Design review: a helical minibinder for an RNase III domain protein

The site on this target, an RNase III domain-containing protein from Roseimicrobium, poses a problem of mixed chemistry. Its helices expose aliphatic and aromatic side chains right beside charged ones, so a binder must cover a greasy surface without stranding polar groups. All structures and binding effects here are model predictions, and experiments might show otherwise.

Target sequence: MSRENLARGLSKREVEGLRQEAWIGDAVLELYVRERILKEEAARNDARRISLVRNSFLNSIGQPTRVEAEIGRLYLQKGLAAAFQWIETQTTAIQARQKPARR

Starting binder, 82 residues in four helices: MSENLKELLENMKKLSLEQLEDYRKMFQEHLEEIKAFAEGIKNGELPEFEEFFSGDAFDGFEEYLEEILKMFEEEIEKKKNN

Backbone model:
Amino acid sequence: MSRENLARGLSKREVEGLRQEAWIGDAVLELYVRERILKEEAARNDARRISLVRNSFLNSIGQPTRVEAEIGRLYLQKGLAAAFQWIETQTTAIQARQKPARR
Amino acid sequence: MSENLKELLENMKKLSLEQLEDYRKMFQEHLEEIKAFAEGIKNGELPEFEEFFSGDAFDGFEEYLEEILKMFEEEIEKKKNN
Repeated sequence: MSRENLARGLSKREVEGLRQEAWIGDAVLELYVRERILKEEAARNDARRISLVRNSFLNSIGQPTRVEAEIGRLYLQKGLAAAFQWIETQTTAIQARQKPARR
Repeated sequence: MSENLKELLENMKKLSLEQLEDYRKMFQEHLEEIKAFAEGIKNGELPEFEEFFSGDAFDGFEEYLEEILKMFEEEIEKKKNN
């Protein structure tokens, strides 16, 4: 939905390329979030929660389509485990920024 | 098996039969989406994606999901045979 922001400084062909890469990155992120919810909250398979976690992650890093394209490129270049590790690292960094320092 | 999959299995064991079936269906639908996309690329039905992917680019993704689904099927069978 961020078409104006996505298109800034890019040709029509470049935007198309980002959207293609974002397709697989979206699938990779979706798989990661589904697994995370299962591993941490075992009792519920909740599509709304999955969507909220996914959207919060994307918006905390940058423009959603560009973030998904980054995940997609990483998956294509280095495989699923590398993509998952990258998502995990970003998730940890986001949580550190959002939580007060412990006493 | 990998440490990630071992952790996933431990949490699967905590689920009821109904929860296991719900999660299995969710992962199965995801696998079916990926397979359909990969097949479309192989068959020439998605030419705009062919510039960026081959149809076998998803083999790792598919293999991983198939392993998860096998784990679910085994846990479901165990609970049915209780």

Substitutions are always in the binder, and each variant is compared with the parent sequence, the best design up to that point.

The first variant is D22I+A57W. Binder Asp22 grazes target Asn45, and the backbone of Ala57 hydrogen bonds to target Tyr75. Predicted affinity decreases relative to the parent. Ile22 finds no steady partner, while Trp57 rests on target Trp23 and Ile24 without the Tyr75 bond. Helix 1 also loses contacts with target Lys39, so the large ring may be shifting the binder.

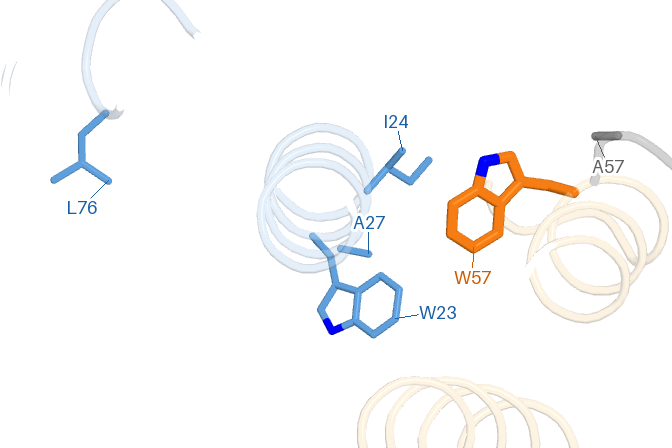
A57W beside target Trp23, Ile24, Ala27 and Leu76, with the old side chain gray, the new one orange and target residues blue. Each close-up shows one of several predicted models, with close polar atoms joined by dashes; the description keeps to bonds found in a majority of the models.

D22M+L65W changes Asp22 again, along with Leu65, which lies against target Leu31. The pair is predicted to make binding far worse. The model cannot place this binder reliably; tryptophan may be too bulky at position 65, though its effect is not isolated.

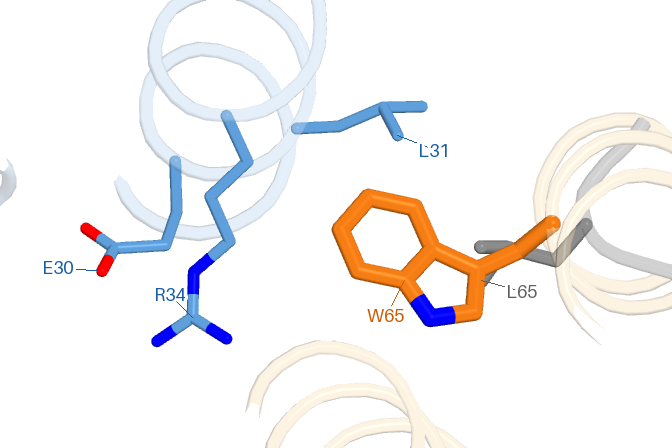
L65W with target Glu30, Leu31 and Arg34.

N11T+Y64P replaces Asn11, which touches target Leu38 and Lys39 and bonds to the Lys39 backbone, and Tyr64, which touches target Leu31, Leu80 and Phe84 and bonds to Glu35. Under these substitutions, computed affinity falls steeply. No dependable complex emerges. Proline probably disrupts helix 4 as well as removing the Glu35 bond.

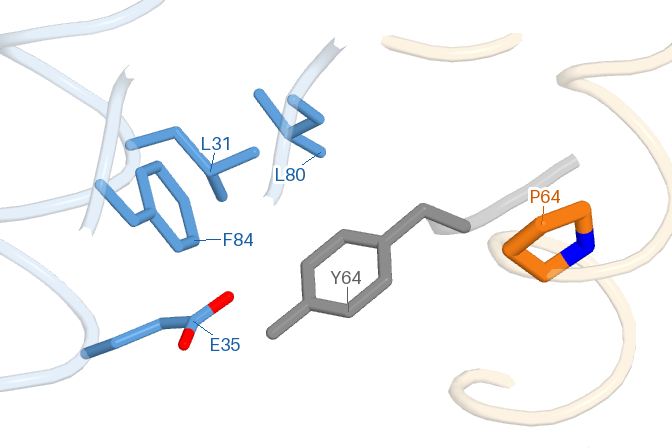
Y64P laid onto the parent's pose, with target Leu31, Glu35, Leu80 and Phe84.

In H30Y+F61L, the outgoing His30 touches target Ala27 and Leu31, and Phe61 fills a patch formed by target Ala27, Val28, Leu31, Tyr75 and Leu80. Should the pair be adopted, the target is expected to be held about equally tightly. Tyr30 bonds to the target's Ala27 backbone and reaches Glu30 and Arg34, while Leu61 keeps only Val28 and Tyr75. Gains may offset losses, or the ring at 61 may be dispensable.

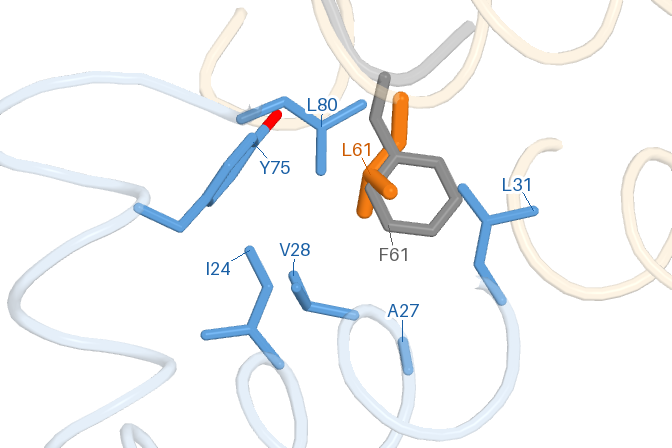
F61L with target Ile24, Ala27, Val28, Leu31, Tyr75 and Leu80.

N4L removes an amide in helix 1 that hydrogen bonds to target Glu35 and Lys39. Modelled affinity decreases. Leu4 touches target Phe84 instead, which apparently does not repay the lost bonds to the charged pair.

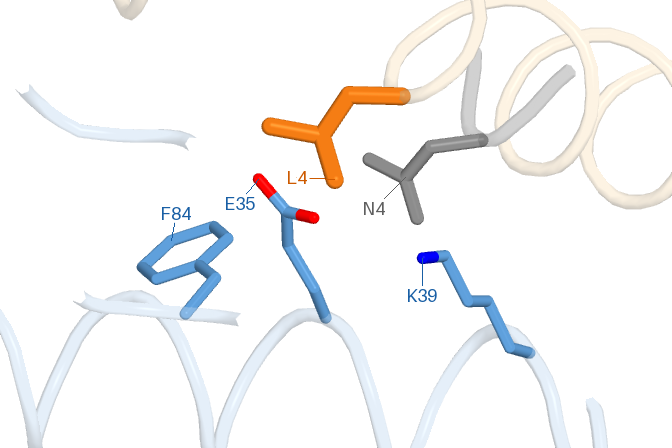
N4L with target Glu35, Lys39 and Phe84.

N4Q+F37M lengthens that same amide and replaces Phe37, which leans on target Trp23. The prediction is that this variant binds worse. Met37 still meets Trp23, but Gln4, like leucine, trades its hydrogen bonds for Phe84. Asparagine's short reach may matter as much as its polarity, although Met37 could share the blame.

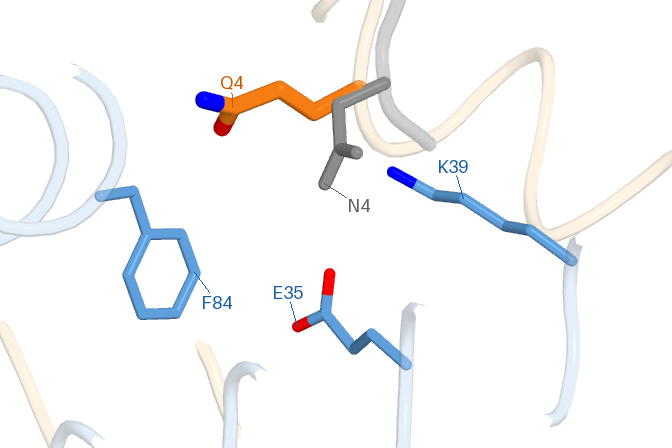
N4Q with target Glu35, Lys39 and Phe84.

N11I+I34E alters Asn11, beside target Leu38 and Lys39, and Ile34, which touches target Trp23. Predicted affinity goes down. Ile11 keeps those neighbors and adds target Glu41 but cannot make the side-chain hydrogen bond. Glu34 leaves Trp23 for target Ala27, putting a charge on nonpolar surface. Either could be costly.

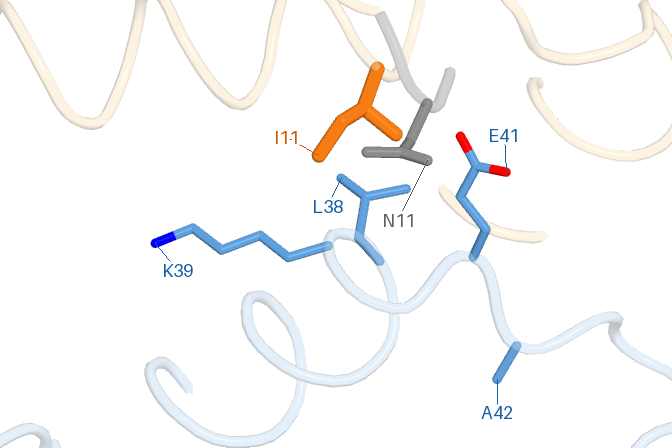
N11I with target Leu38, Lys39, Glu41 and Ala42.

L8I+F49L changes Leu8, nestled against target Glu35, Leu38 and Lys39, and Phe49, which covers target Gln20. With both in place, the target is predicted to be held far more weakly. The binder's position becomes uncertain, so contacts cannot explain why such conservative changes cost so much.

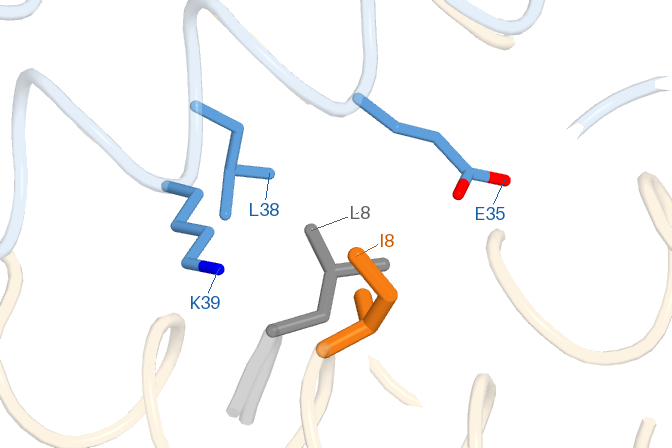
L8I with target Glu35, Leu38 and Lys39.

H30L+F49Y revisits His30, next to target Ala27 and Leu31, and Phe49, over target Gln20. Computed affinity is lower than the parent's. Again there is no trustworthy pose. Both variants that replace Phe49 fare poorly, which suggests a sensitive position without proving it.

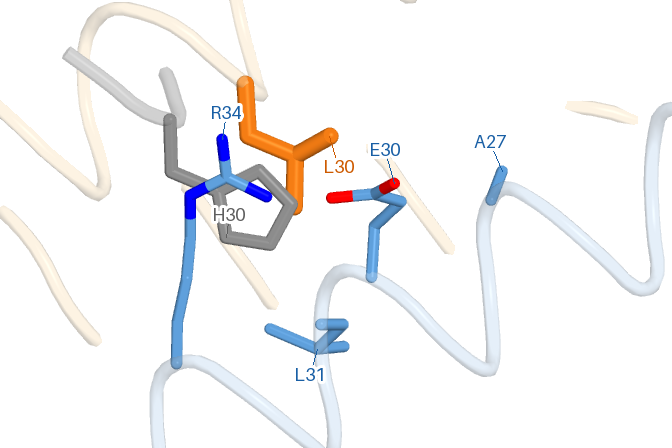
H30L with target Ala27, Glu30, Leu31 and Arg34.

Y23H+F27D replaces two rings on helix 2: Tyr23 touches target Leu38, Arg44 and Asn45, and Phe27 touches target Leu31, Arg34 and Glu35. The variant is predicted to bind about as well as the parent. His23 keeps Leu38 and bonds to target Glu41, and Asp27 forms a salt bridge with Arg34. These polar contacts plausibly compensate for the lost packing.

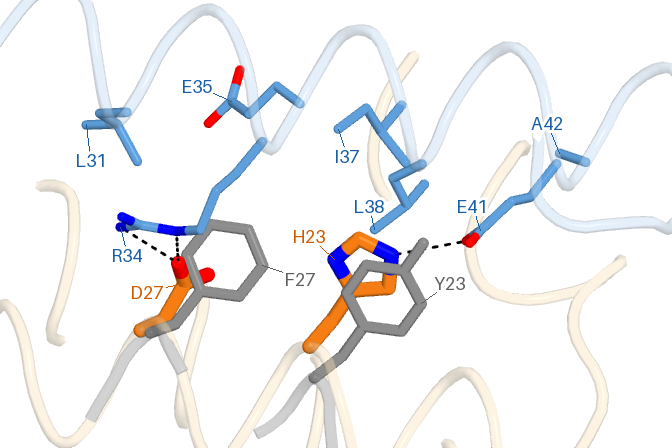
Y23H+F27D with target Leu31, Arg34, Glu35, Ile37, Leu38, Glu41 and Ala42.

N11F acts alone on the asparagine that bonds to the backbone of target Lys39. Modelled affinity drops. The complex is too uncertain to read, but a large ring probably suits this spot less well than a small amide.

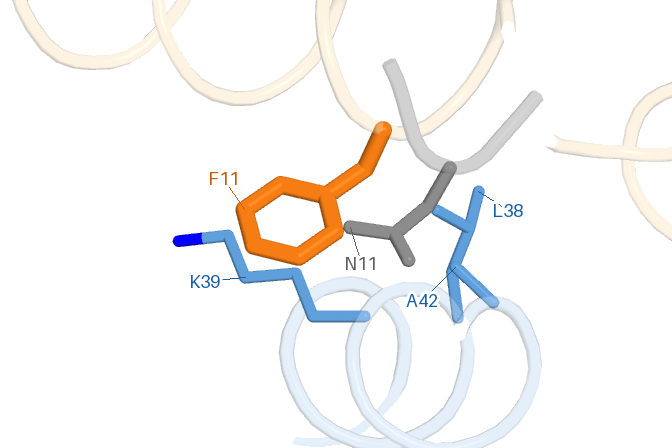
N11F with target Leu38, Lys39 and Ala42.

H30N+F37Y changes His30, against target Ala27 and Leu31, and Phe37, against target Trp23. If it is adopted, the expected grip on the target is about the same. Asn30 makes no lasting contact, Tyr37 stays on Trp23, and binder Phe49 and Phe58 join it there. His30 seems not to be essential.

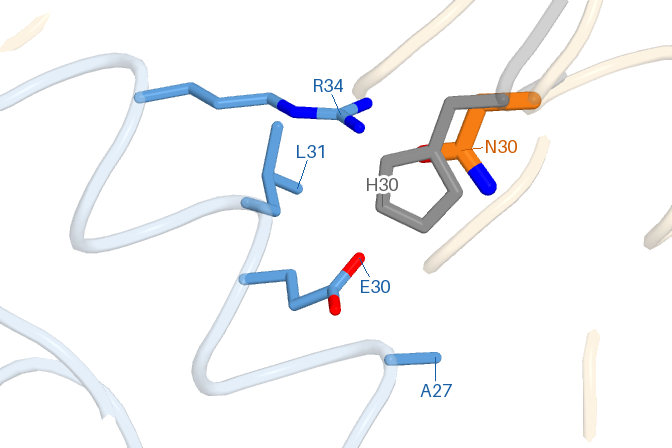
H30N with target Ala27, Glu30, Leu31 and Arg34.

D22E+G60S involves two marginal residues, Asp22 near target Asn45 and Gly60 near target Tyr75. Predicted affinity decreases. Glu22 has no steady partner, and although Ser60 bonds to Tyr75, helix 1 loses contacts with target Lys39. Binder Glu33 also comes close to target Glu30, where repulsion may contribute.

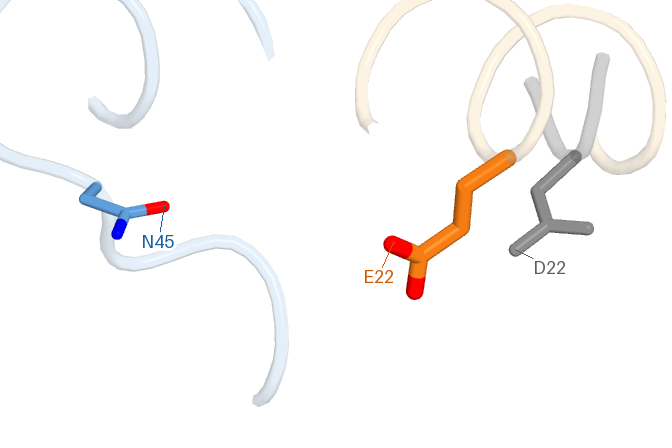
D22E with target Asn45.

M26E+F61M replaces Met26, which touches target Arg34 and Asn45, and Phe61, in the patch around target Val28. Binding is predicted to be essentially unchanged. Glu26 forms a salt bridge with Arg34, and Met61 covers the patch apart from Leu31. Once more an acid beside Arg34 brings no net gain, perhaps because the charges must shed water to pair. The starting design remains the parent.

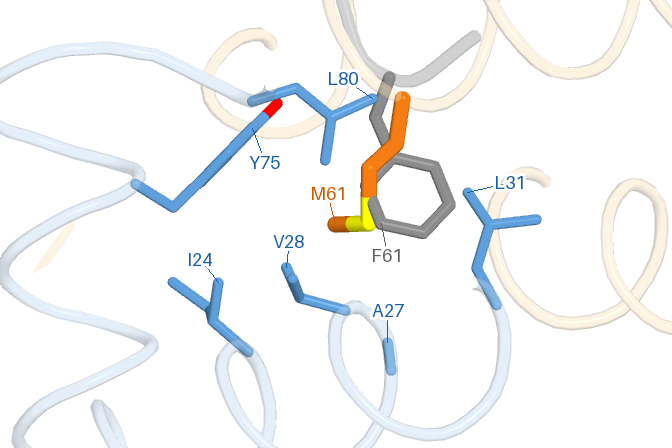
F61M with target Ile24, Ala27, Val28, Leu31, Tyr75 and Leu80.

Y64H shrinks the ring that bonds to target Glu35 and touches Leu31, Leu80 and Phe84. Under this substitution, computed affinity goes up, and the variant becomes the parent sequence. His64 keeps the Glu35 bond and the Leu80 contact, while binder Met12 gains target Leu38, and Met26 and His30 make new contacts with target Arg34. A compact hydrogen-bonding ring may let the helices settle more closely.

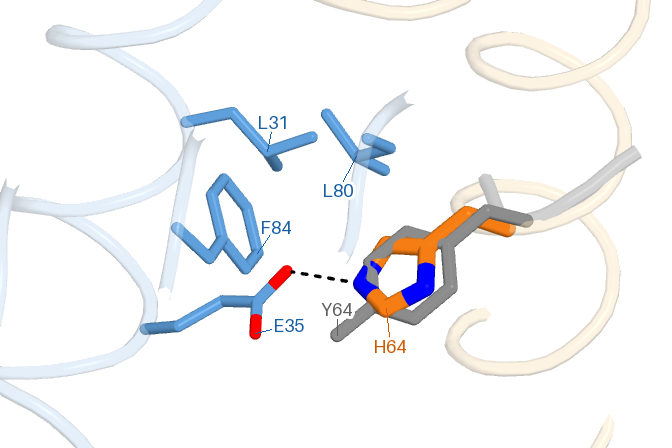
Y64H with target Leu31, Glu35, Leu80 and Phe84.

D22S+E50A changes Asp22, whose backbone now bonds to target Asn45, and Glu50, which has no regular partner. The target is expected to be held equally tightly, so the parent stays. Ser22 adds a side-chain bond to Asn45, probably too exposed to be worth much, and Ala50 remains out of contact.

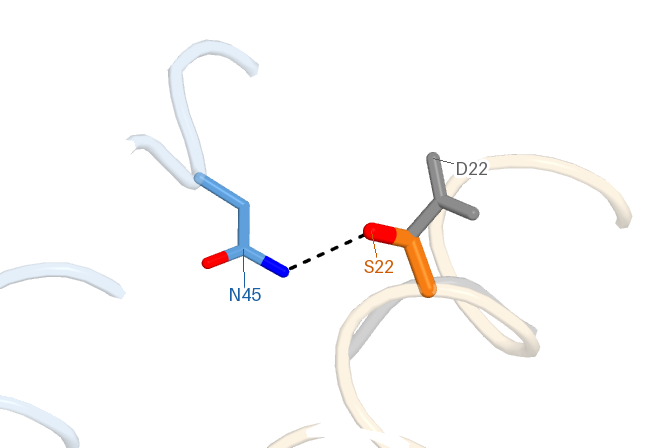
D22S with target Asn45.

Y23W+F61A enlarges Tyr23, by target Leu38, Arg44 and Asn45, and trims Phe61, on target Ala27, Val28, Leu31 and Tyr75. Predicted affinity increases, and both substitutions are carried forward. Binder Trp23 spans target Arg34, Ile37, Leu38, Ala42 and Asn45 and bonds to the Ala42 backbone. Ala61 retains only Tyr75, including the backbone bond. The indole's broad fit is the likelier source of the gain, but neither change is tested alone.

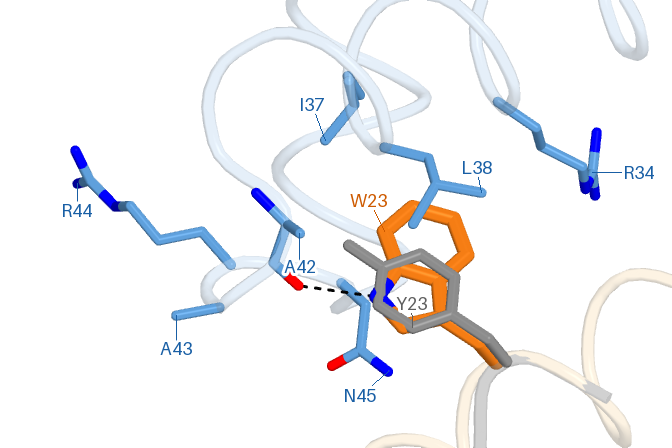
Y23W with target Arg34, Ile37, Leu38, Ala42, Ala43, Arg44 and Asn45.

N11A+W23H alters Asn11, now simply touching target Lys39, and the new tryptophan that reaches from target Arg34 to Asn45. The model predicts far worse binding. It finds no reliable pose. Histidine at 23 was tolerated alongside Asp27 and Phe61, so the loss may reflect greater reliance on tryptophan in this parent, the change at 11, or both.

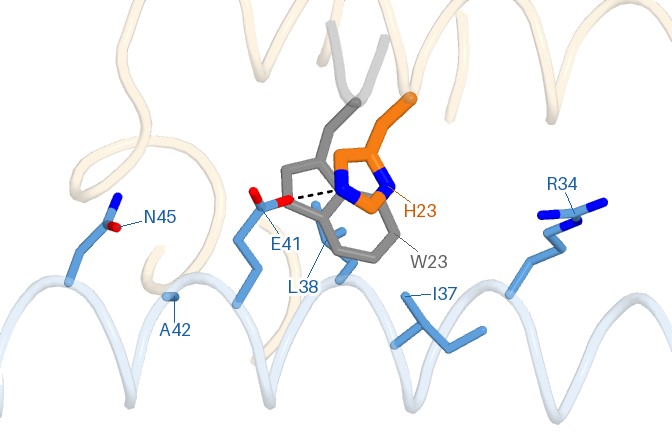
W23H with target Arg34, Ile37, Leu38, Glu41, Ala42 and Asn45.

G60P+A61I replaces Gly60, which only brushes target Tyr75 and Leu80, and Ala61, which contacts Tyr75 alone. Modelled affinity rises, and the pair is kept. Pro60 lies against Tyr75, while Ile61 recovers target Ala27, Val28 and Leu31 and retains the backbone bond. Refilling the patch probably helps, and proline may stiffen the early part of helix 4, but their shares cannot be separated.

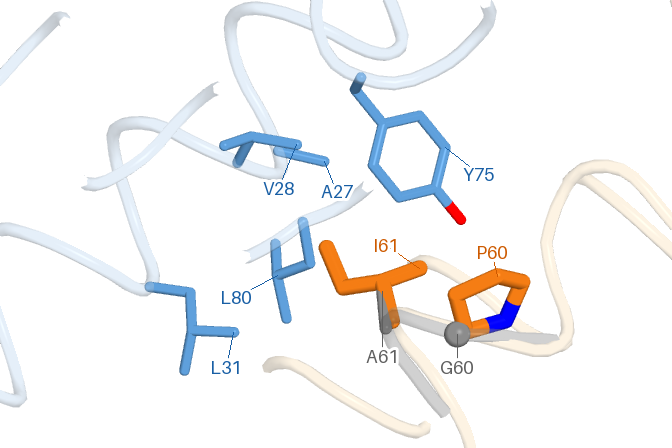
G60P+A61I with target Ala27, Val28, Leu31, Tyr75 and Leu80.

This variant is the best overall. It carries Y23W+G60P+F61I+Y64H, has a confidently modelled interface, and is predicted to bind far better than the starting design.

Final sequence: MSENLKELLENMKKLSLEQLEDWRKMFQEHLEEIKAFAEGIKNGELPEFEEFFSGDAFDPIEEHLEEILKMFEEEIEKKKNN

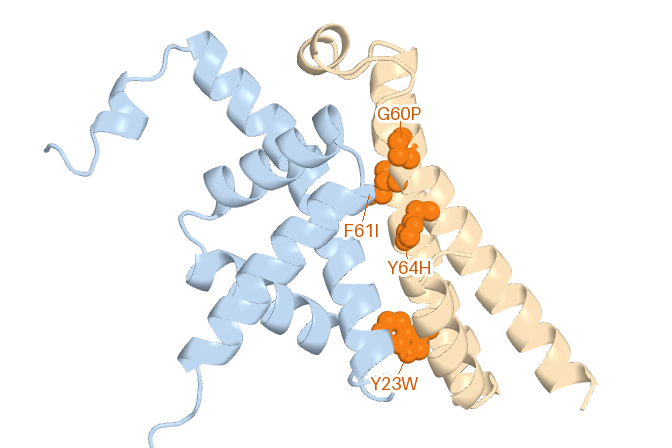
The final complex, with the target pale blue, the binder pale orange and side chains that differ from the start as orange spheres.

For this target, the predictions favor nonpolar coverage held in place by well-positioned hydrogen bonds. Binder position 23 suits tryptophan, stretched from target Arg34 toward the Ala42 loop. Position 61 accepts several nonpolar side chains over target Val28 and Tyr75, with isoleucine next to Pro60 in the best design. Position 64 prefers histidine to tyrosine for bonding to target Glu35. On helix 1, Asn4 serves target Glu35 and Lys39, and Asn11 is best left alone. Binder Leu8, Phe49 and Leu65 are also worth keeping, though that evidence comes only from paired substitutions.

The predictions argue against longer or greasy replacements at position 4 and a large ring at 11, and, less directly, against tryptophan at 57 or 65, an acid at 34 and proline at 64. Variants that add salt bridges to target Arg34 or an extra hydrogen bond to target Asn45 show no predicted advantage.